Student: The nanobody covers a patch of helix, strand and loop on a TIR domain-containing protein from Nitrosomonadaceae.

The target is: MAKTNTVFVSFALKDIKHRDRLLEQLKTQQSTFSFVDMPVKQSWEPDWKKDCRAVVEGCDGVIALVTHHLLRADGQQWELRCGYDSRLPVLLLQGDSEKLPGKLPEVGEREVEAWEWDTISSFLKRL

The starting binder is: QVQLQESGGGLVQPGGSLRLSCAASGSTSSIYMMGWYRQAPGKQRELVAAILSNGFIVYADSVKGRFTISRDNAKNTVYLQMNSLKPEDTAVYYCTALLYDEPGNYWGQGTQVTVSS

Co-folded model of the target and the binder:
């Protein structure tokens, strides 16, 4: 009947330390959700893109760590595209304290929210 | 450097069952995802099922409820139990693996599954 909800964590490879920090926070605070990611980013490979889409589509929502690295992170851009195409709930979190560039690929006019547990918890409850 | 060896294909009547195996060897500690694709004559290769290193499982809609993917970590082997087989399941089934630290998918040689009267 009830199953464990799964959330895809999207990040640019250069932000892996931020991903590690997020996963530790999620592990400490949330026992009812599973979290997955695609640590190898191969957006130039059609098979990888299919694998990535299948994994994202299998999730119930997406949390993306957004920094300026997204500008050149084709893999993270594909992950976000897959989430939007599947009409999944997507939470965009600012991954560090640096100002973000004006418009980022796959973010557009969407709000990038501060990295705070209340924001993450509220998102997870809406899934 | 991973090698994938498939087995278990064959000829079966509609409604029958088969179990495919894919044994991985080489640098298997880096495997992030293993799974199965299939390709029927004249069709594009399609994902059937995959299992990630953390246990997350994905199935194609066409096989949900009939196929089960599982993993034996001690043997670095992934299985696809295929029940209630239909003629539409006839295809060459390929094992694939994606590694943490190498680009590209690794592929097995393929094993033929034929479902016919």
């Amino acid at each position: 009947m009830a199953k464990t909800n799964t959330v895809f964590v999207s990040f640019a490879l250069k932000d892996i330390k931020h991903r590690d920090r997020l996963l530790e926070q999620l592990k400490t605070q949330q026992s009812t959700f599973s979290f997955v990611d695609m640590p190898v980013k191969q957006s130039w490979e059609p098979d990888w893109k299919k694998d990535c889409r299948a994994v994202v589509e299998g999730c119930d929502g997406v949390i993306a760590l957004v920094t300026h690295h997204l500008l050149r992170a084709d893999g993270q851009q594909w992950e976000l595209r897959c989430g939007y195409d599947s009409r999944l709930p997507v939470l965009l979190l600012q991954g560090d304290s640096e100002k973000l560039p004006g418009k980022l690929p796959e973010v557009g006019e969407r709000e990038v929210e501060a990295w705070e547990w209340d924001t993450i918890s509220s998102f997870l409850k809406r899934l | 450097q991973v090698q994938l060896q498939e087995s278990g294909g064959g000829l079966v009547q509609p409604g029958g069952s088969l179990r495919l195996s894919c044994a991985a060897s080489g640098s298997t500690s880096s495997i992030y995802m293993m799974g199965w694709y299939r390709q029927a004559p004249g069709k594009q290769r399609e994902l059937v099922a995959a299992i990630l290193s953390n246990g997350f499982i994905v199935y194609a809609d066409s096989v949900k409820g009939r196929f089960t993917i599982s993993r034996d970590n001690a043997k670095n082997t992934v299985y696809l139990q295929m029940n209630s087989l239909k003629p539409e399941d006839t295809a060459v089934y390929y094992c694939t693996a994606l590694l943490y630290d190498e680009p590209g998918n690794y592929w097995g040689q393929g094993t033929q599954v034929t479902v016919s009267s």

Tutor: Numbering runs sequentially along each chain, with no antibody scheme. Every structure and binding change here is a computational prediction, not an observation.

Student: Does changing the binder's asparagine 54 to tryptophan and leucine 98 to tryptophan improve binding?

Tutor: No, a predicted regression. Neither the start nor this variant, with its bulkier CDR2 and CDR3, docks reliably, so contacts offer no explanation.

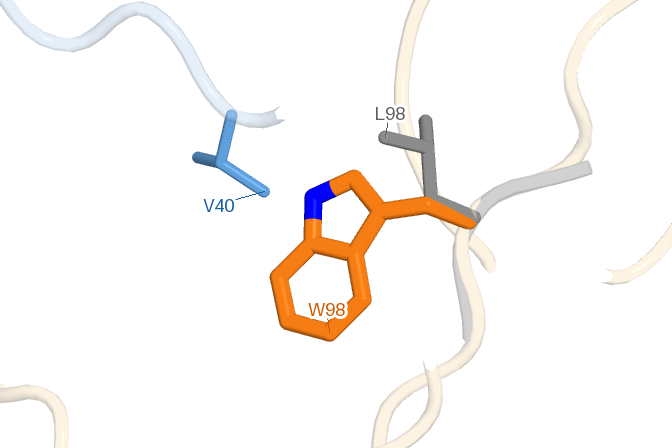
Leucine 98 to tryptophan near target Val40, the old binder overlaid on the new pose, with the old side chain gray, the new orange and target residues blue. The close-ups each come from a single predicted structure, whose polar contacts are dashed; only those that persist from model to model count as bonds in the text.

Student: Any benefit from glycine 104 to asparagine?

Tutor: None, it's a predicted liability. CDR3 may need glycine's flexibility, but the placement is again uncertain.

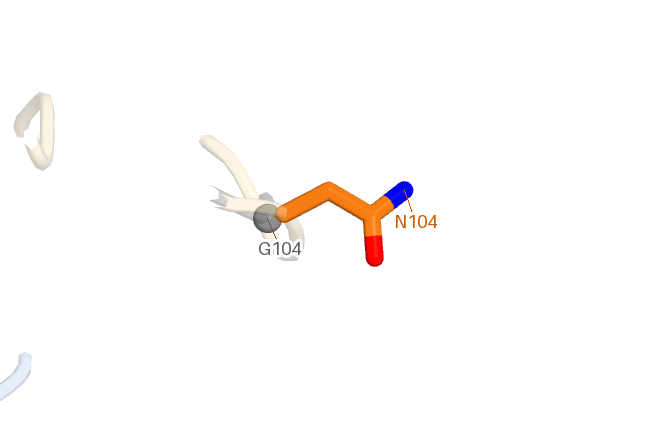
Glycine 104 to asparagine, the old binder overlaid on the new pose, with no target residue close enough to draw.

Student: Methionine 34 to threonine with leucine 99 to methionine: gain, loss or wash?

Tutor: A predicted gain, and the new incumbent. A credible pose appears, yet Thr34 in CDR1 makes no lasting contact and Met99 in CDR3 only grazes target Val40. The effect may be indirect, through loop shape.

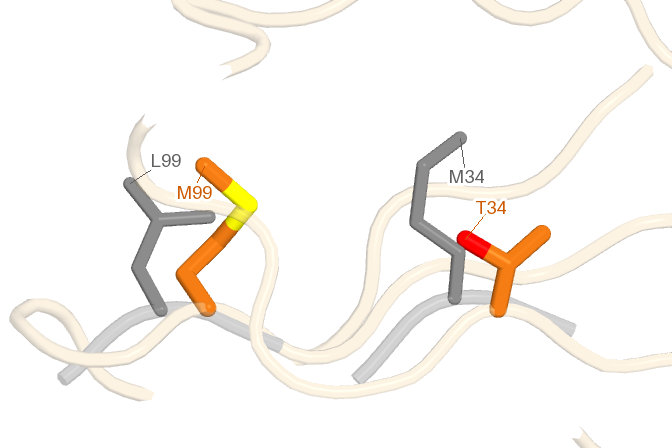
Leucine 99 to methionine and methionine 34 to threonine, with no target residue close enough to draw.

Student: Are leucine 98 to phenylalanine and methionine 99 to tryptophan an improvement?

Tutor: No, a modelled regression. The incumbent's Leu98 rests against target Trp48, and the variant has no dependable pose. Two adjacent rings may crowd the interface.

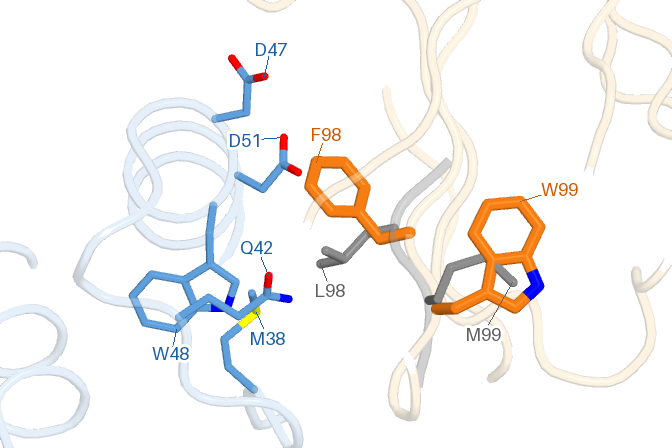
Leucine 98 to phenylalanine and methionine 99 to tryptophan, overlaid on the earlier pose, with target Met38, Gln42, Asp47, Trp48 and Asp51.

Student: Do methionine 33 to leucine and glycine 104 to phenylalanine help?

Tutor: No, they're a large predicted liability. The incumbent's Met33 lies against target Asp51, and its Gly104 backbone hydrogen-bonds to target Gln42. The variant's placement becomes uncertain, and either substitution could be responsible.

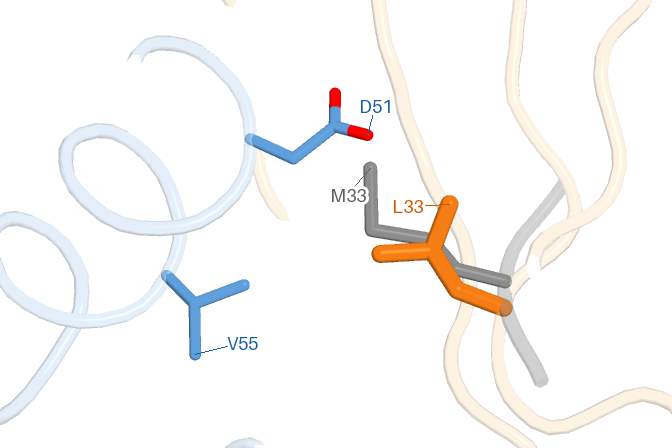
Methionine 33 to leucine, with target Asp51 and Val55.

Student: Quick check on leucine 98 to isoleucine?

Tutor: A large predicted loss. Leucine's fit against target Trp48 gives way to no clear docking at all. The two are equally large and similarly greasy, so branching next to the backbone is the likely problem.

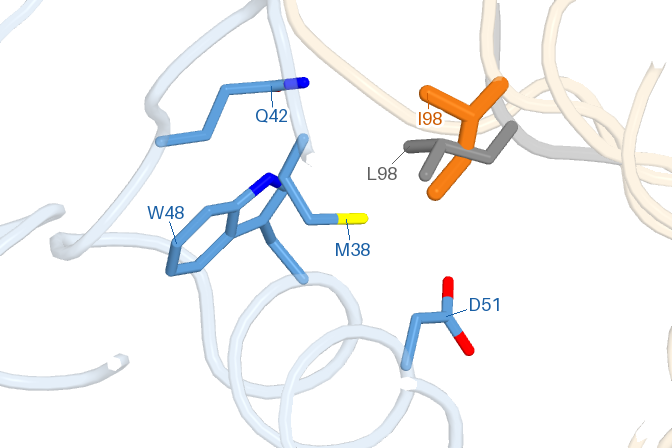
Leucine 98 to isoleucine, with target Met38, Gln42, Trp48 and Asp51.

Student: Do tyrosine 32 to phenylalanine and asparagine 105 to lysine improve binding?

Tutor: Yes, a large predicted improvement, and both carry forward. Phe32 gives up a hydrogen bond to the backbone of target Asp37 but stays against Met38 and Pro39. In CDR3, Asn105 touches target Asp47 and hydrogen-bonds to Asp51, whereas Lys105 forms a salt bridge with Asp51. A positive charge suits that acidic helix, though the credit can't be divided.

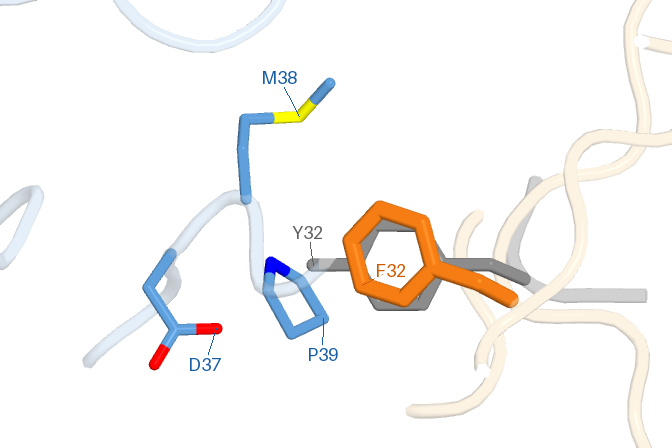
Tyrosine 32 to phenylalanine, with target Asp37, Met38 and Pro39.

Student: Any benefit from valine 58 to serine with glutamate 102 to leucine?

Tutor: None, a heavy predicted liability. Val58 in CDR2 nestles against target Ala54, which the smaller, polar serine only brushes. Leu102 loses glutamate's faint contact with target Val40 and Gln42. The pose shifts: binder Phe32 trades target Met38 for Val55, and binder Phe56 leaves Thr6 and Val36.

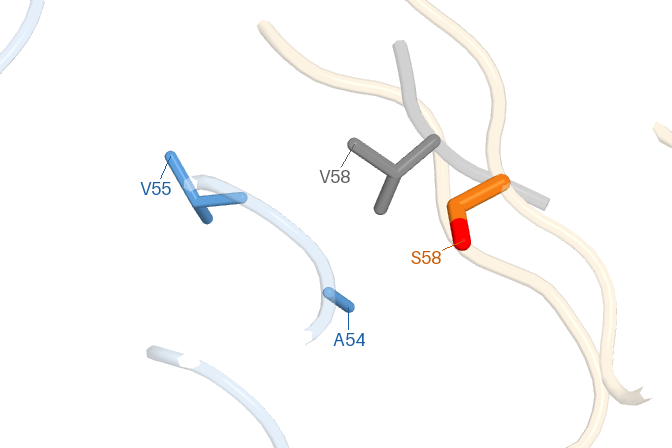
Valine 58 to serine, with target Ala54 and Val55.

Student: Phenylalanine 56 to tyrosine with tyrosine 100 to histidine: gain, loss or wash?

Tutor: A large computed loss. Phe56 in CDR2 sits among target Thr6, Val36, Val55, Gly58 and Cys59. Tyrosine moves toward Thr4, keeps Gly58 and hydrogen-bonds to the Glu57 backbone. His100 in CDR3 keeps tyrosine's contact with target Pro39 and adds hydrogen bonds to Asp37. Extra hydrogen bonds don't guarantee a better prediction.

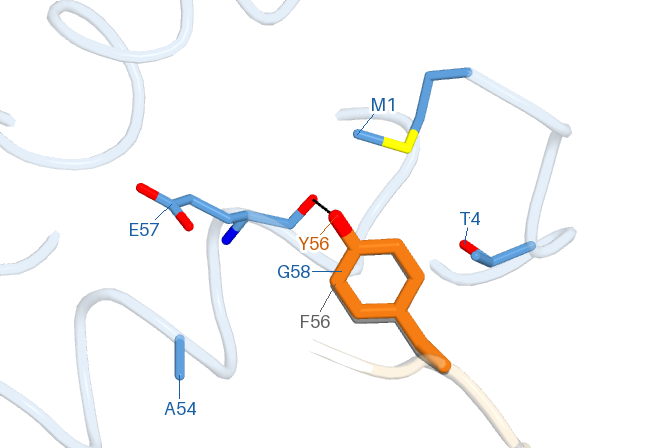
Phenylalanine 56 to tyrosine, the old binder overlaid on the new pose, with target Met1, Thr4, Ala54, Glu57 and Gly58.

Student: Are proline 103 to glutamate and glycine 104 to aspartate an improvement?

Tutor: No, a large predicted regression. Where proline skims target Gln42 and Trp44, Glu103 presses against both and Val40. The backbone hydrogen bond to Gln42 passes from position 104 to 103, and Asp104 makes only glancing contact. Replacing proline and glycine may disturb the loop, and two acids may suit this acidic neighbourhood poorly.

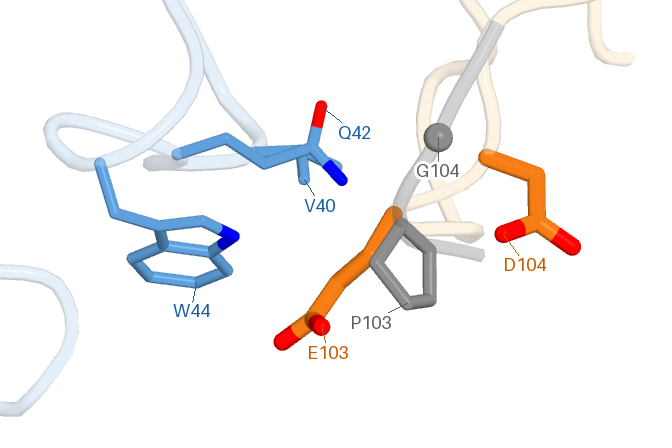
Proline 103 to glutamate and glycine 104 to aspartate, with target Val40, Gln42 and Trp44.

Student: Does tyrosine 100 to valine bring any benefit?

Tutor: None, it's a major predicted liability. Tyrosine lies against target Pro39, while valine meets Ser34 in a different pose. The ring probably helps anchor CDR3.

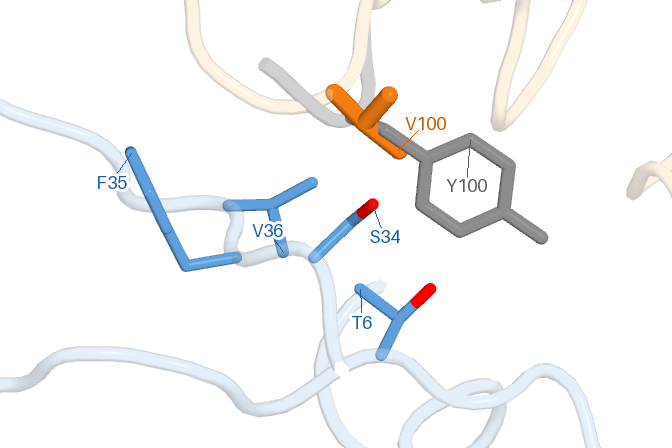
Tyrosine 100 to valine, the old binder overlaid on the new pose, with target Thr6, Ser34, Phe35 and Val36.

Student: Quick check on phenylalanine 56 to leucine?

Tutor: A large predicted gain, making this the incumbent. Leucine gives up most of the ring's contacts, touching just target Thr4 and Gly58, but binder Asn54 now hydrogen-bonds to Thr6 and Ser34. Binder Phe32 swaps target Pro39 for Val55, and binder Leu98 leaves Trp48. The smaller side chain plausibly lets CDR2 settle against the strands.

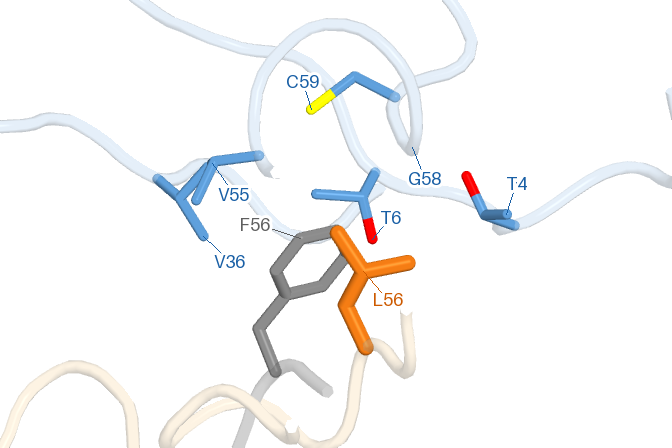
Phenylalanine 56 to leucine, with target Thr4, Thr6, Val36, Val55, Gly58 and Cys59.

Student: Do leucine 56 to methionine and tyrosine 100 to phenylalanine improve binding?

Tutor: No, a large modelled regression. Met56 adds contacts with target Thr6, Val55 and Cys59. However, the incumbent's Tyr100 hydrogen-bonds to target Arg19 and Asp37, and phenylalanine, lacking the hydroxyl, keeps only Pro39. Binder Asn54 also loses its bond to target Ser34, and framework Tyr37 its bond to target Asp47. Those losses may outweigh the added packing.

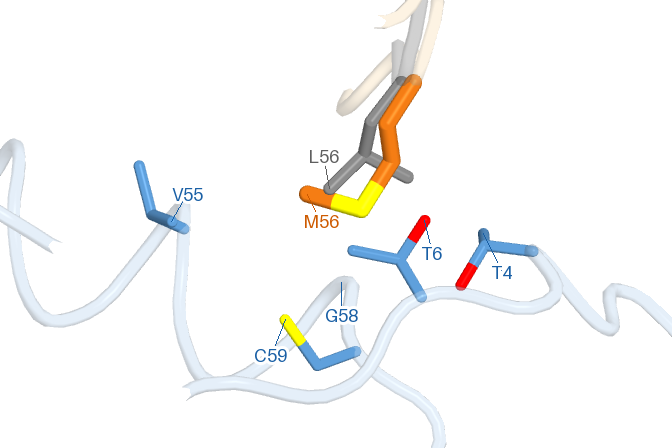
Leucine 56 to methionine, with target Thr4, Thr6, Val55, Gly58 and Cys59.

Student: Any benefit from proline 103 to arginine?

Tutor: None, a large predicted liability. Proline rests on target Val40, while arginine finds no stable partner. Binder Asn54 loses both hydrogen bonds too, suggesting that proline's rigidity helps position the whole binder.

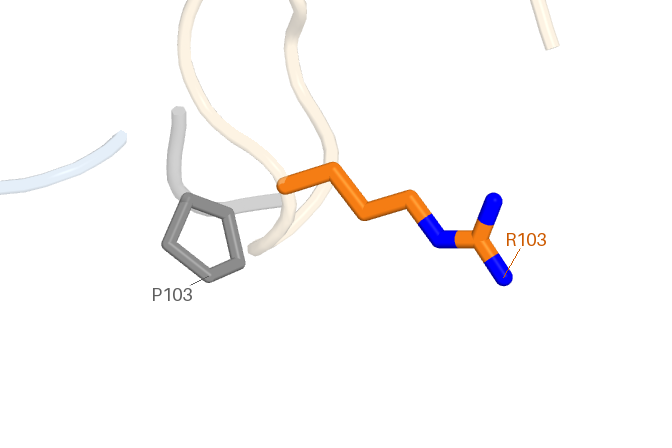
Proline 103 to arginine, the old binder overlaid on the new pose, with no target residue close enough to draw.

Student: Phenylalanine 32 to tryptophan with tyrosine 100 to asparagine: gain, loss or wash?

Tutor: A predicted loss. Trp32 keeps target Met38 but exchanges Val36 and Val55 for Pro39. Asn100 touches Pro39 without tyrosine's bonds to Arg19 and Asp37, and binder Asn54 again loses its pair. Either substitution could be the cause.

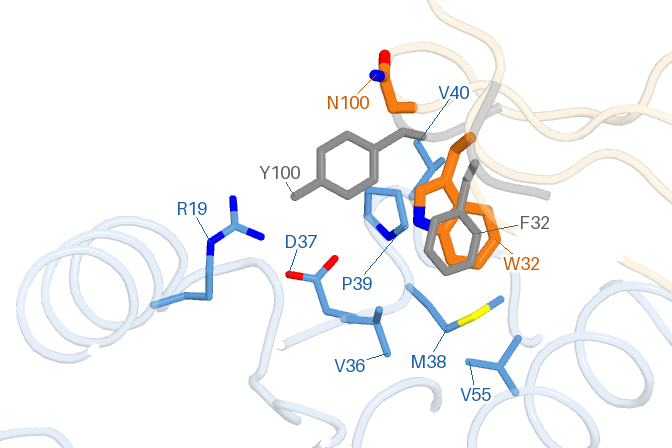
Phenylalanine 32 to tryptophan and tyrosine 100 to asparagine, with target Arg19, Val36, Asp37, Met38, Pro39, Val40 and Val55.

Student: Which design is best overall?

Tutor: The one carrying Phe32, Thr34, Leu56, Met99 and Lys105. It is predicted to bind far better than the start, with a confidently modelled interface.

Its sequence is: QVQLQESGGGLVQPGGSLRLSCAASGSTSSIFMTGWYRQAPGKQRELVAAILSNGLIVYADSVKGRFTISRDNAKNTVYLQMNSLKPEDTAVYYCTALMYDEPGKYWGQGTQVTVSS

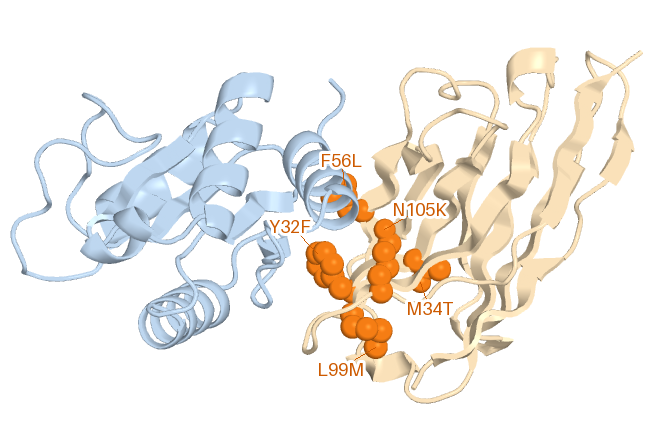
The whole final complex, target pale blue and binder pale orange, with side chains that differ from the start as orange spheres.

Student: What does this target want from a binder?

Tutor: The predictions favor nonpolar side chains of the right size: Phe32 against target Val36, Met38 and Val55, Leu56 by Thr4 and Gly58, and Val58 over Ala54. They favor polar partners around these, with Asn54 bonding to target Thr6 and Ser34, and Tyr100 to Arg19 and Asp37.

The target's acidic helix pairs with positive charges, binder Lys105 at Asp51 and framework Arg45 at Asp47, while binder Met33, Tyr37 and Leu98 gather around Asp51. Binder Pro103 and Gly104 follow the target loop at Val40 and Gln42.

The clearest things to avoid are isoleucine at binder position 98, valine at 100, arginine at 103 and a ring at 56. Every variant replacing Leu98, Tyr100, Pro103 or Gly104 is predicted to bind worse, though many carry a second substitution that may share the blame.